# Design review: mutations in a minibinder against a Bacillus spore coat protein

The binder covers a surface of this Bacillus spore coat protein where an exposed β-strand edge lies beside a largely hydrophobic helical face. The starting design, an 83-residue minibinder, pairs its first strand with that edge and lays its second helix across the face. All structures and effects on binding described here are computational judgments of a predicted interface, with nothing measured.

Target sequence: MYPSYPNDQSYPLYPGYSRGQGRGPQLYRSEYAPIDISLFSSSVHTFQLLMQQSRILLERLRDPAFEKQLMGFAQQGKQSEVDLLIRAIGLQVPVKTTFTPSEIIFSLRDSVSECCILTFAIRWGN

Starting binder sequence: DKEKEKKNKSFTLYMYVDKDDDNKYYLEEVSIRFGDIELRKEYRGKEKKENFDFTKVWDEATEEADEAMKEMKEKLKEKKKKQ

This is the structural model for those sequences.
Amino acid sequence: MYPSYPNDQSYPLYPGYSRGQGRGPQLYRSEYAPIDISLFSSSVHTFQLLMQQSRILLERLRDPAFEKQLMGFAQQGKQSEVDLLIRAIGLQVPVKTTFTPSEIIFSLRDSVSECCILTFAIRWGN
Amino acid sequence: DKEKEKKNKSFTLYMYVDKDDDNKYYLEEVSIRFGDIELRKEYRGKEKKENFDFTKVWDEATEEADEAMKEMKEKLKEKKKKQ
């Protein structure tokens, strides 16, 4: 193989870079594509809808019976039953639901827009 | 439009919330990403606060997301390059 990288021609990335001049969250010189401010501005409306819809979803999760049913199906790996419960909430946007042993993750997306995903994760069992 | 353009210009909003056994929710992180810019706010651990009302926790998360979106808009307008 090869040794490690310090003698590579590439520059190492960063370990101590954050203490430099920057401030706040800068990023990193990666050149971002020219940002389409109008796309971002129109996306704000979409995100507000997605946040409103996710609030409805969370309110249903406050119902202990619904939560138990949902978590039971998720822990049994019954994706179709989970999807049916989520669809029965009647949100105005599609919801993709995935789950791991310790969290459930919802991804909400406007039915028309391809720009914007709200991912919302709840970890349980703390 | 085109598939490539979609890959380059997606917005992702993450909200990460812990739920405890008492049905109380604690906001852990809000972040927004567009292209290669990410603005992220993490809350100091799971500091338990008087925000045990789920609606109030969600309202706080929404406000943080709105503030992050405003900040992202300003950064996009500035085009500020470090250096």
């Amino acid at each position: 193989m090869y040794p490690s990288y310090p003698n590579d021609q590439s520059y190492p990335l960063y370990p101590g870079y954050s203490r430099g001049q920057g401030r706040g969250p800068q990023l990193y010189r990666s050149e971002y594509a020219p940002i389409d401010i109008s796309l971002f501005s129109s996306s704000v409306h979409t995100f507000q809808l997605l946040m409103q819809q996710s609030r409805i979803l969370l309110e249903r999760l406050r119902d202990p019976a619904f939560e138990k049913q949902l978590m039971g199906f998720a822990q049994q790996g019954k994706q179709s039953e989970v999807d049916l419960l989520i669809r029965a909430i009647g949100l105005q946007v599609p919801v993709k639901t995935t789950f791991t042993p310790s969290e459930i993750i919802f991804s909400l997306r406007d039915s028309v827009s391809e720009c914007c995903i709200l991912t919302f994760a709840i970890r349980w069992g703390n | 439009d085109k598939e490539k353009e979609k890959k380059n210009k997606s917005f992702t909003l993450y909200m990460y919330v812990d739920k405890d056994d008492d049905n109380k929710y604690y906001l852990e992180e809000v972040s927004i990403r567009f292209g290669d810019i990410e603005l992220r706010k993490e809350y100091r651990g799971k500091e338990k606060k008087e925000n045990f009302d789920f609606t109030k926790v969600w309202d706080e998360a929404t406000e943080e997301a709105d503030e992050a979106m405003k900040e992202m808009k300003e950064k996009l307008k500035e085009k500020k390059k470090k250096q």

Every mutation is in the binder, and each mutant is compared with the parent sequence, the best design up to that point.

## Lys9 to Arg, Phe34 to Tyr, Ile37 to Leu, Asp53 to Asn

Lys9 forms a salt bridge with target Asp36 and Phe34 rests on target Leu39, while Ile37 and Asp53 make no consistent contact. The modelled interface is essentially unchanged in quality, so the parent stays. In a shifted pose, Arg9 takes over target Leu39, and Tyr34 meets target Ile35 and Phe40, hydrogen bonding to the latter's backbone. Gains and losses may cancel.

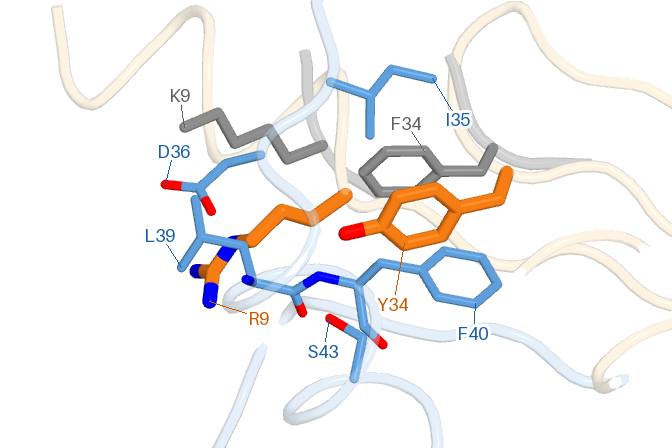
Phe34 to Tyr and Lys9 to Arg near target Asp36, Leu39 and Phe40, with old side chains gray, new ones orange and target residues blue. Throughout, dashed lines are the polar contacts of just the one model drawn; only those that persist from model to model count as bonds in the text.

## Thr12 to Gly, Val17 to Ile

In the first strand, Thr12 grazes target Phe47 and Ile117, and Val17 makes backbone hydrogen bonds with target Ala121 and Arg123. This mutant is predicted to bind better and becomes the parent sequence. Ile17 keeps the bonds and reaches target Phe120 and Ile122, while the pose adjusts and binder Tyr14 gains target Leu13, Tyr14 and Ile117. The larger hydrophobic side chain plausibly helps, though Gly12 may contribute too.

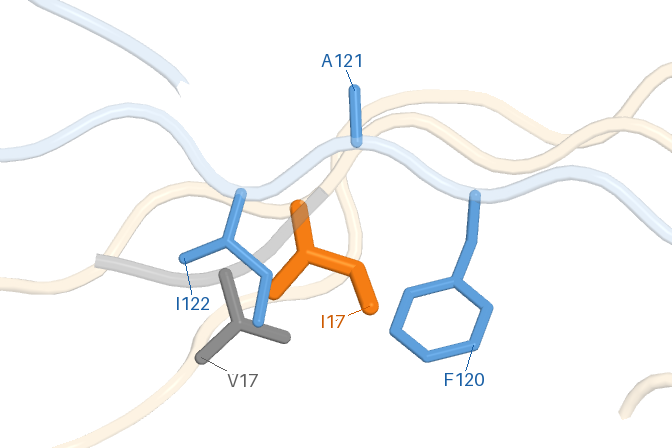
Val17 to Ile beside target Phe120, Ala121 and Ile122.

## Leu39 to Met, Arg44 to Asn

Binder Leu39, in the third strand, touches target Leu27, and loop residue Arg44 hydrogen bonds to the backbone of target Gly20. The modelled interface deteriorates, and both mutations are dropped. Met39 meets target Pro25 instead, Asn44 has no lasting partner, and binder Glu38 loses its hydrogen bond to target Tyr14. A looser hold on the target's N-terminal region may be responsible.

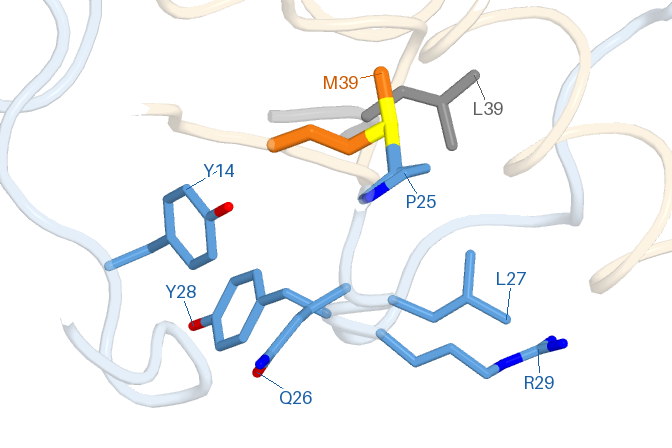
Leu39 to Met near target Tyr14, Pro25 and Leu27.

## Phe11 to Arg, Tyr16 to Trp, Phe54 to Met, Trp58 to Phe

On the first strand, Phe11 contacts target Phe40 and Phe47, and Tyr16 contacts target Leu13, Arg19, Glu103 and Ala121. On the second helix, Phe54 meets target Met51, Ser54 and Leu58, and Trp58 meets target Phe47 and Met51. The modelled interface improves greatly, and all four mutations enter the parent sequence.

In the new pose, Arg11 lies along target Leu39, Cys115 and Cys116 and hydrogen bonds to target Ser43. Trp16 touches target Arg19, Ala121 and Arg123. Met54 reaches target Leu58, Leu61 and Ile122, while Phe58 sits against target Ser54, Arg55, Leu58 and Phe120. The slimmer helix side chains may fit better between the target's helix and strand, but no single mutation can be credited.

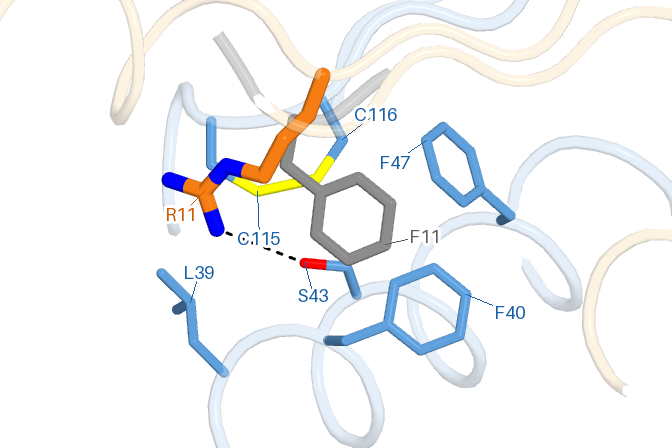
Phe11 to Arg among target Leu39, Phe40, Ser43, Phe47, Cys115 and Cys116.

## Lys19 to Phe, Thr55 to Leu

Lys19 pairs with the backbone of target Arg123 and touches target Trp124. Thr55 contacts target Arg55 and Leu58 and hydrogen bonds to target Arg62. The pair is expected to reduce affinity sharply and is rejected. Phe19 bonds to target Ala121 and Arg123, the partners of Ile17 in the parent, which suggests that the strand slips to bury the ring against target Phe120 and Ile122. Leu55 keeps its neighbours but cannot supply the hydrogen bond.

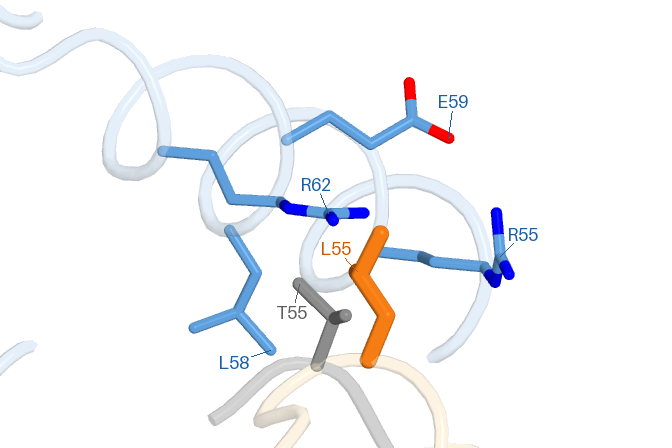
Thr55 to Leu facing target Arg55, Leu58, Glu59 and Arg62.

## Arg11 to Lys, Met15 to Trp, Asp36 to Met, Asp59 to Trp

Arg11 bonds to target Ser43, Met15 nestles against target Met51 and Phe120, Asp36 skims target Arg29, and Asp59 forms a salt bridge with target Arg55. Predicted binding is much worse, and the parent stays. The binder cannot be placed reliably, so new contacts are unknown. Crowding by Trp15 and removal of the salt bridge are both possible causes.

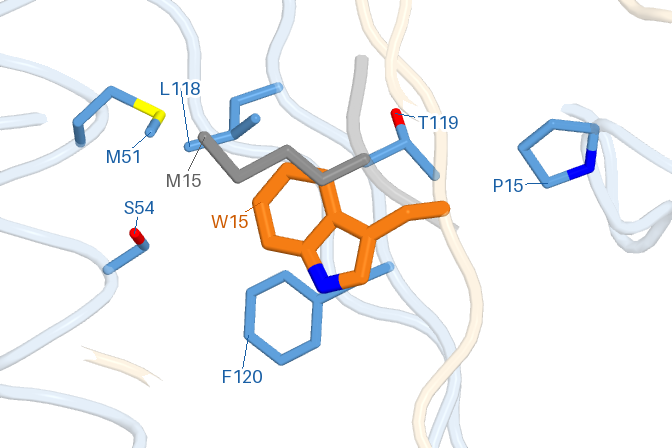
Met15 to Trp near target Met51, Leu118 and Phe120.

## Arg11 to Phe, Asp18 to Ser, Lys73 to Leu, Leu76 to Tyr

Arg11 and Lys73 hydrogen bond to target Ser43 and Ser41 respectively, Asp18 pairs with the charge of target Arg123, and Leu76 covers target Ile35 and Phe40. The set is predicted to be very harmful and is discarded. The binder moves, putting Phe11 against target Phe40 and Phe47, Leu73 on target Phe40 and Tyr76 on target Asp36. Ser18 hardly reaches target Arg123. The missing salt bridge or the lost hydrophobic cover at position 76 could explain the drop.

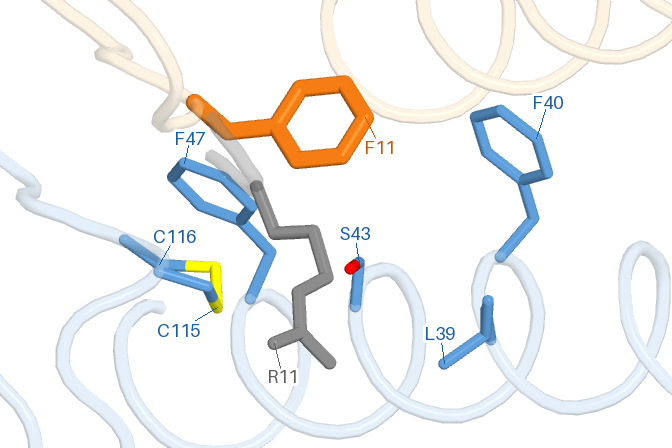
Arg11 to Phe near target Phe40, Ser43, Phe47 and Cys116.

## Leu13 to Ile, Phe34 to Asn

Binder Leu13 sits among target Phe47, Met51 and Leu118, and Phe34, in the second strand, covers target Leu39 and Phe40. The modelled interface deteriorates badly, so neither mutation is kept. With the pose altered, the side chain of Ile13 retains only target Phe47, and Asn34 only target Phe40. Branching near the backbone probably limits the reach of isoleucine, and a polar amide is a poor match for a greasy patch.

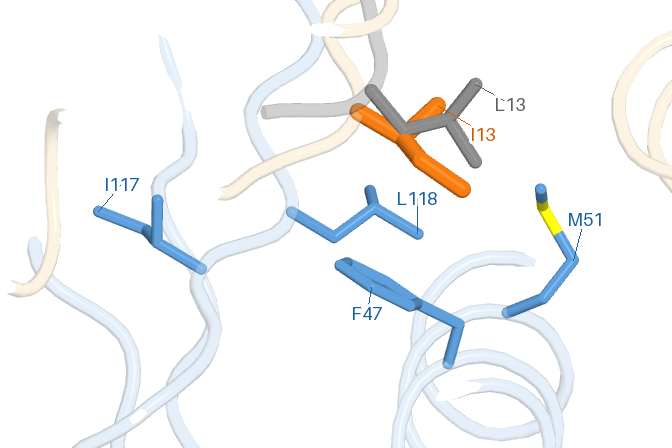
Leu13 to Ile beside target Phe47, Met51, Ile117 and Leu118.

## Lys9 to Gly, Thr55 to Trp

Lys9, in the first helix, only brushes target Cys115, whereas Thr55 lies against target Arg55, Leu58 and Arg62. The mutant is predicted to bind worse and is set aside. Trp55 keeps those neighbours without the hydrogen bond to target Arg62, and binder Met54 loses target Leu58 as the pose changes. The bulky ring may displace the second helix, and glycine may loosen the first.

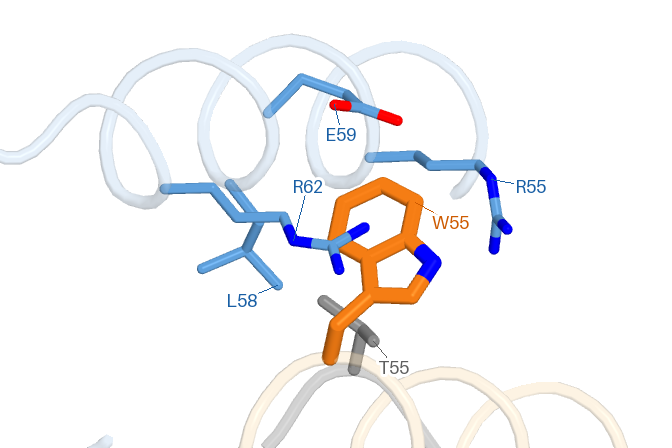
Thr55 to Trp facing target Arg55, Leu58, Glu59 and Arg62.

## Met15 to Ile, Glu29 to Ala, Arg33 to Val, Phe34 to Asn

Met15 contacts target Met51 and Phe120. Along the second strand, Glu29 hydrogen bonds to target Tyr17, Arg33 touches target Tyr14, and Phe34 covers target Leu39 and Phe40. These mutations are expected to reduce affinity greatly and are dropped. No dependable bound arrangement emerges, perhaps because several contact patches are disturbed together.

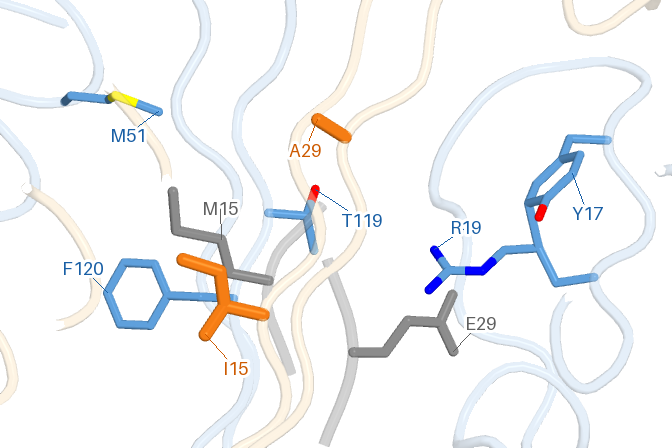
Met15 to Ile and Glu29 to Ala near target Tyr17, Met51 and Phe120.

## Arg40 to Asp, Glu42 to Ala, Asp53 to Tyr, Lys77 to Leu

Arg40 touches target Tyr17 and bonds to the backbone of target Ser18, and Asp53 forms a salt bridge with target Arg62. Glu42 and Lys77 graze target Arg23 and Ile37 respectively. The combination is predicted to be harmless but brings no gain, so the parent stays. Asp40 and Ala42 sit clear of the target, Tyr53 just reaches target Arg62, and Leu77 settles on target Ile37. These polar contacts seem dispensable, unless the new hydrophobic one compensates.

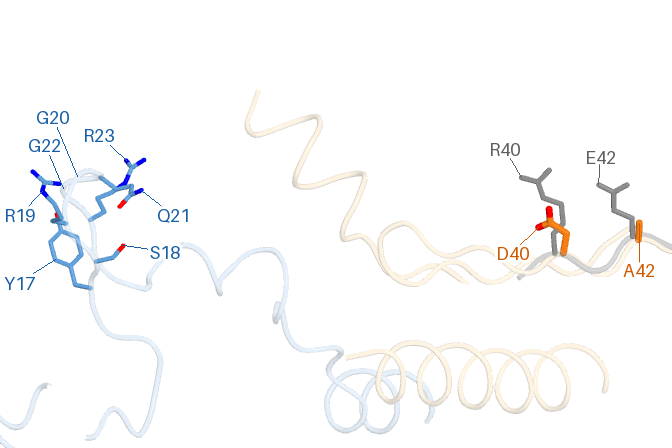
Arg40 to Asp and Glu42 to Ala along the target loop from Tyr17 to Arg23.

## Arg11 to Lys, Lys77 to Ile

Arg11 contacts target Leu39, Ser43, Cys115 and Cys116, while Lys77 lies at the fringe of target Ile37. Predicted binding is about the same, and the parent is retained. Lys11 keeps only the backbone bond to target Ile117, and Ile77 rests on target Ile37. The arginine's side-chain contacts therefore appear replaceable.

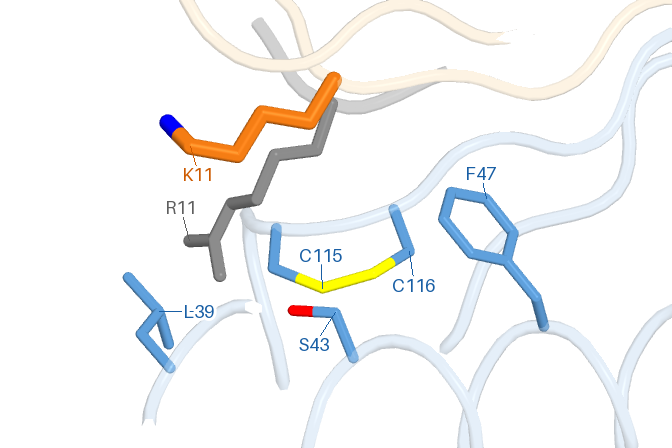
Arg11 to Lys near target Leu39, Ser43, Cys115 and Cys116.

## Asp36 to Asn, Arg40 to Glu, Arg44 to Lys, Met69 to Asn

Asp36 skims target Arg29, Arg40 engages target Tyr17 and Ser18, and Arg44 has no regular partner in this parent. Met69, on the second helix, lies on target Val44 and Phe47. The mutant is predicted to bind far worse and is rejected. Its position on the target is too uncertain for contacts to be read. Since an acid at position 40 is tolerated in an earlier mutant, polar Asn69 facing a hydrophobic patch is the likelier cause.

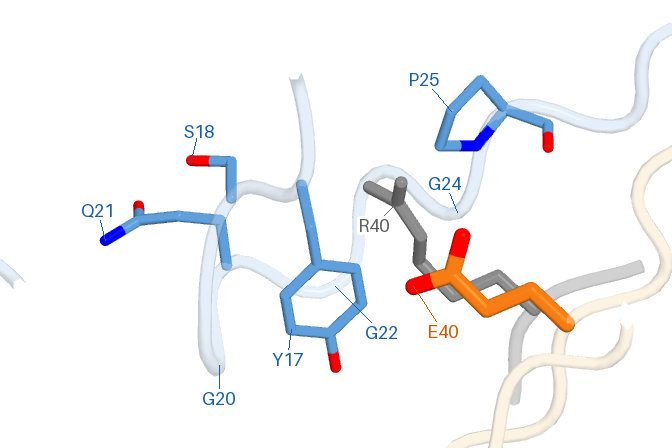
Arg40 to Glu near target Tyr17, Ser18, Gly20 and Pro25.

## Arg33 to Thr, Met69 to Tyr

Arg33 leans on target Tyr14, and Met69 on target Val44 and Phe47. The modelled interface deteriorates steeply, leaving the parent in place. Thr33 loses touch with the target, Tyr69 meets target Phe40 instead, and binder Phe58 trades target Phe120 for Met51. A rigid ring may fit poorly where flexible methionine sits, although the loss at position 33 could also matter.

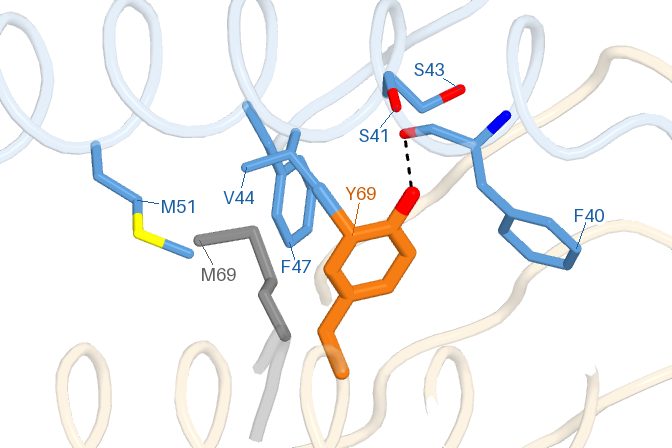
Met69 to Tyr beside target Phe40, Val44 and Phe47.

## Asp18 to Trp, Lys19 to Glu, Arg44 to Leu, Asp59 to Gly

Asp18 and Asp59 form salt bridges with target Arg123 and Arg55 respectively, Lys19 touches target Trp124, and Arg44 has no stable contact. Together the mutations are predicted to be very harmful, and none is kept. The modelling finds no trustworthy placement. Removing both acids plausibly costs charge pairing, and glycine may also destabilize the helix.

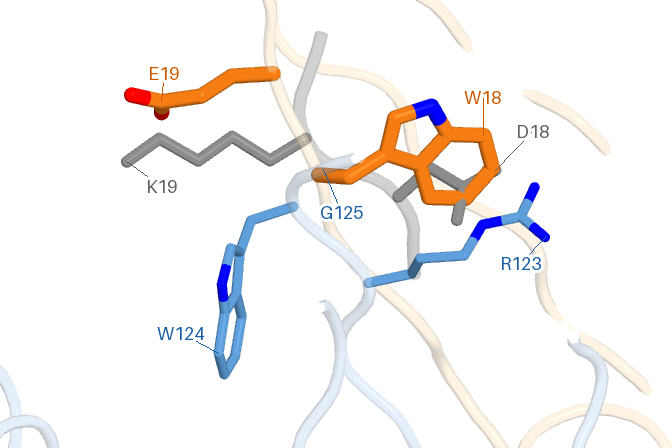
Lys19 to Glu and Asp18 to Trp near target Arg123, Trp124 and Gly125, with the mutant laid onto the parent's pose.

## Phe34 to Val, Gln83 to Asp

Phe34 covers target Leu39 and Phe40, and the terminal Gln83 touches target Ile35 and bonds to the backbone of target Ala33. The pair is expected to reduce affinity and is dropped. Val34 keeps both neighbours, but Asp83 disengages. As the binder moves, its Trp16, Asp18 and Lys19 lose packing against target Arg123 or Trp124. Either the smaller side chain or the released terminus could prompt that movement.

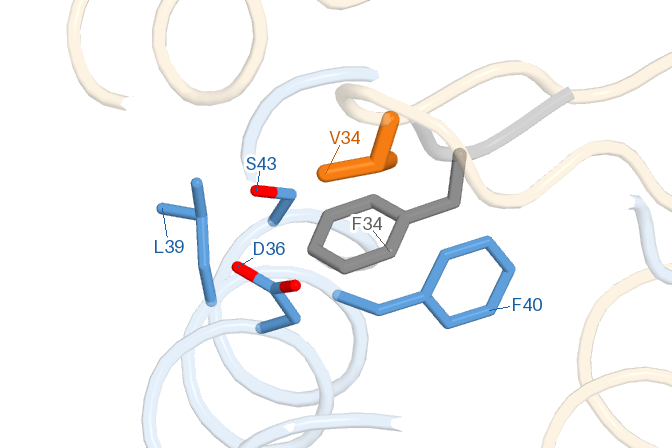
Phe34 to Val near target Asp36, Leu39, Phe40 and Ser43.

## Arg11 to Phe, Asp36 to Gly

Arg11 bonds to target Ser43 beside target Leu39, Cys115 and Cys116, and loop residue Asp36 lightly contacts target Arg29. The modelled interface holds level, and the parent stays. In an adjusted pose, Phe11 returns to target Phe40 and Phe47, while Gly36 makes no lasting contact. This suggests that the large gain accompanying Arg11, and the large loss accompanying its earlier reversal, owe more to the other mutations in those sets.

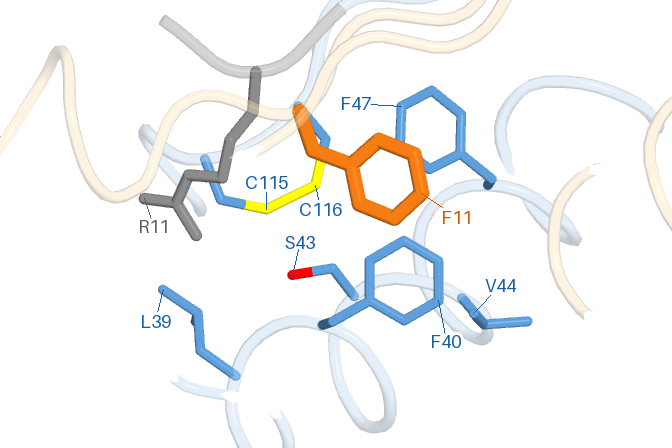
Arg11 to Phe among target Leu39, Phe40, Ser43, Val44 and Phe47.

## Arg44 to Lys, Thr62 to Phe

Arg44 has no consistent partner, and Thr62, midway along the second helix, touches target Met51. This mutant is predicted to bind worse and is not adopted. Neither new side chain engages the target steadily. The pose changes, with binder Thr55 losing its packing against target Leu58, and Asp59 against target Arg55. The ring may be too large for the space between the helices.

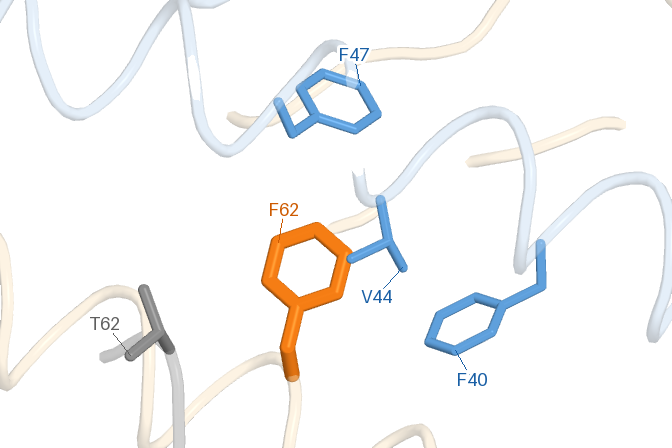
Thr62 to Phe near target Phe40, Val44 and Phe47, with the parent laid onto the mutant's pose.

## The resulting design and what the target favors

The best design overall carries Thr12 to Gly and Val17 to Ile, followed by Phe11 to Arg, Tyr16 to Trp, Phe54 to Met and Trp58 to Phe. It is predicted to bind far better than the start, with a confidently modelled interface.

Final binder sequence: DKEKEKKNKSRGLYMWIDKDDDNKYYLEEVSIRFGDIELRKEYRGKEKKENFDMTKVFDEATEEADEAMKEMKEKLKEKKKKQ

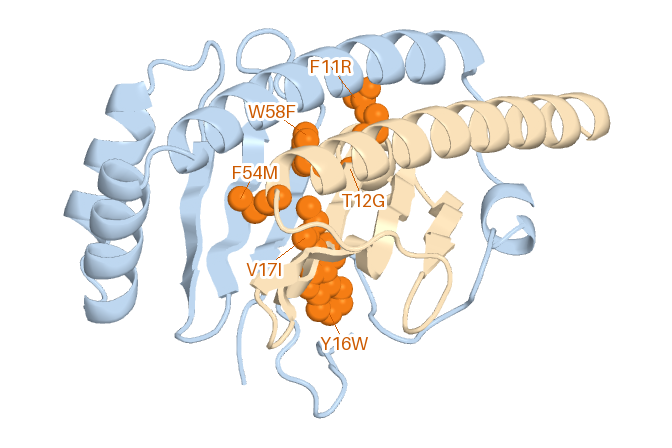
The whole final complex, with the target pale blue, the binder pale orange and side chains that differ from the start as orange spheres.

The predictions favor a binder strand, positions 11 to 19, paired in register with target Ile117 to Arg123. Its preferred side chains are Leu13 and Met15 against the hydrophobic patch around target Met51, Trp16 and Ile17 further along, and an acid at 18 opposite target Arg123. On the helix, they favor moderately sized hydrophobics at 54 and 58, compact threonines at 55 and 62, an acid at 59 facing target Arg55, and methionine at 69. An aromatic ring at 34 suits the region around target Phe40. Because mutations come in groups, each of these preferences is an inference.

Binder position 11 accepts Arg, Lys or Phe, and positions 40, 53 and 77 also appear permissive. The predictions disfavor mutants with bulky rings at 15, 19, 55 or 62, asparagine in place of the hydrophobics at 34 or 69, or loss of the acids at 18 and 59.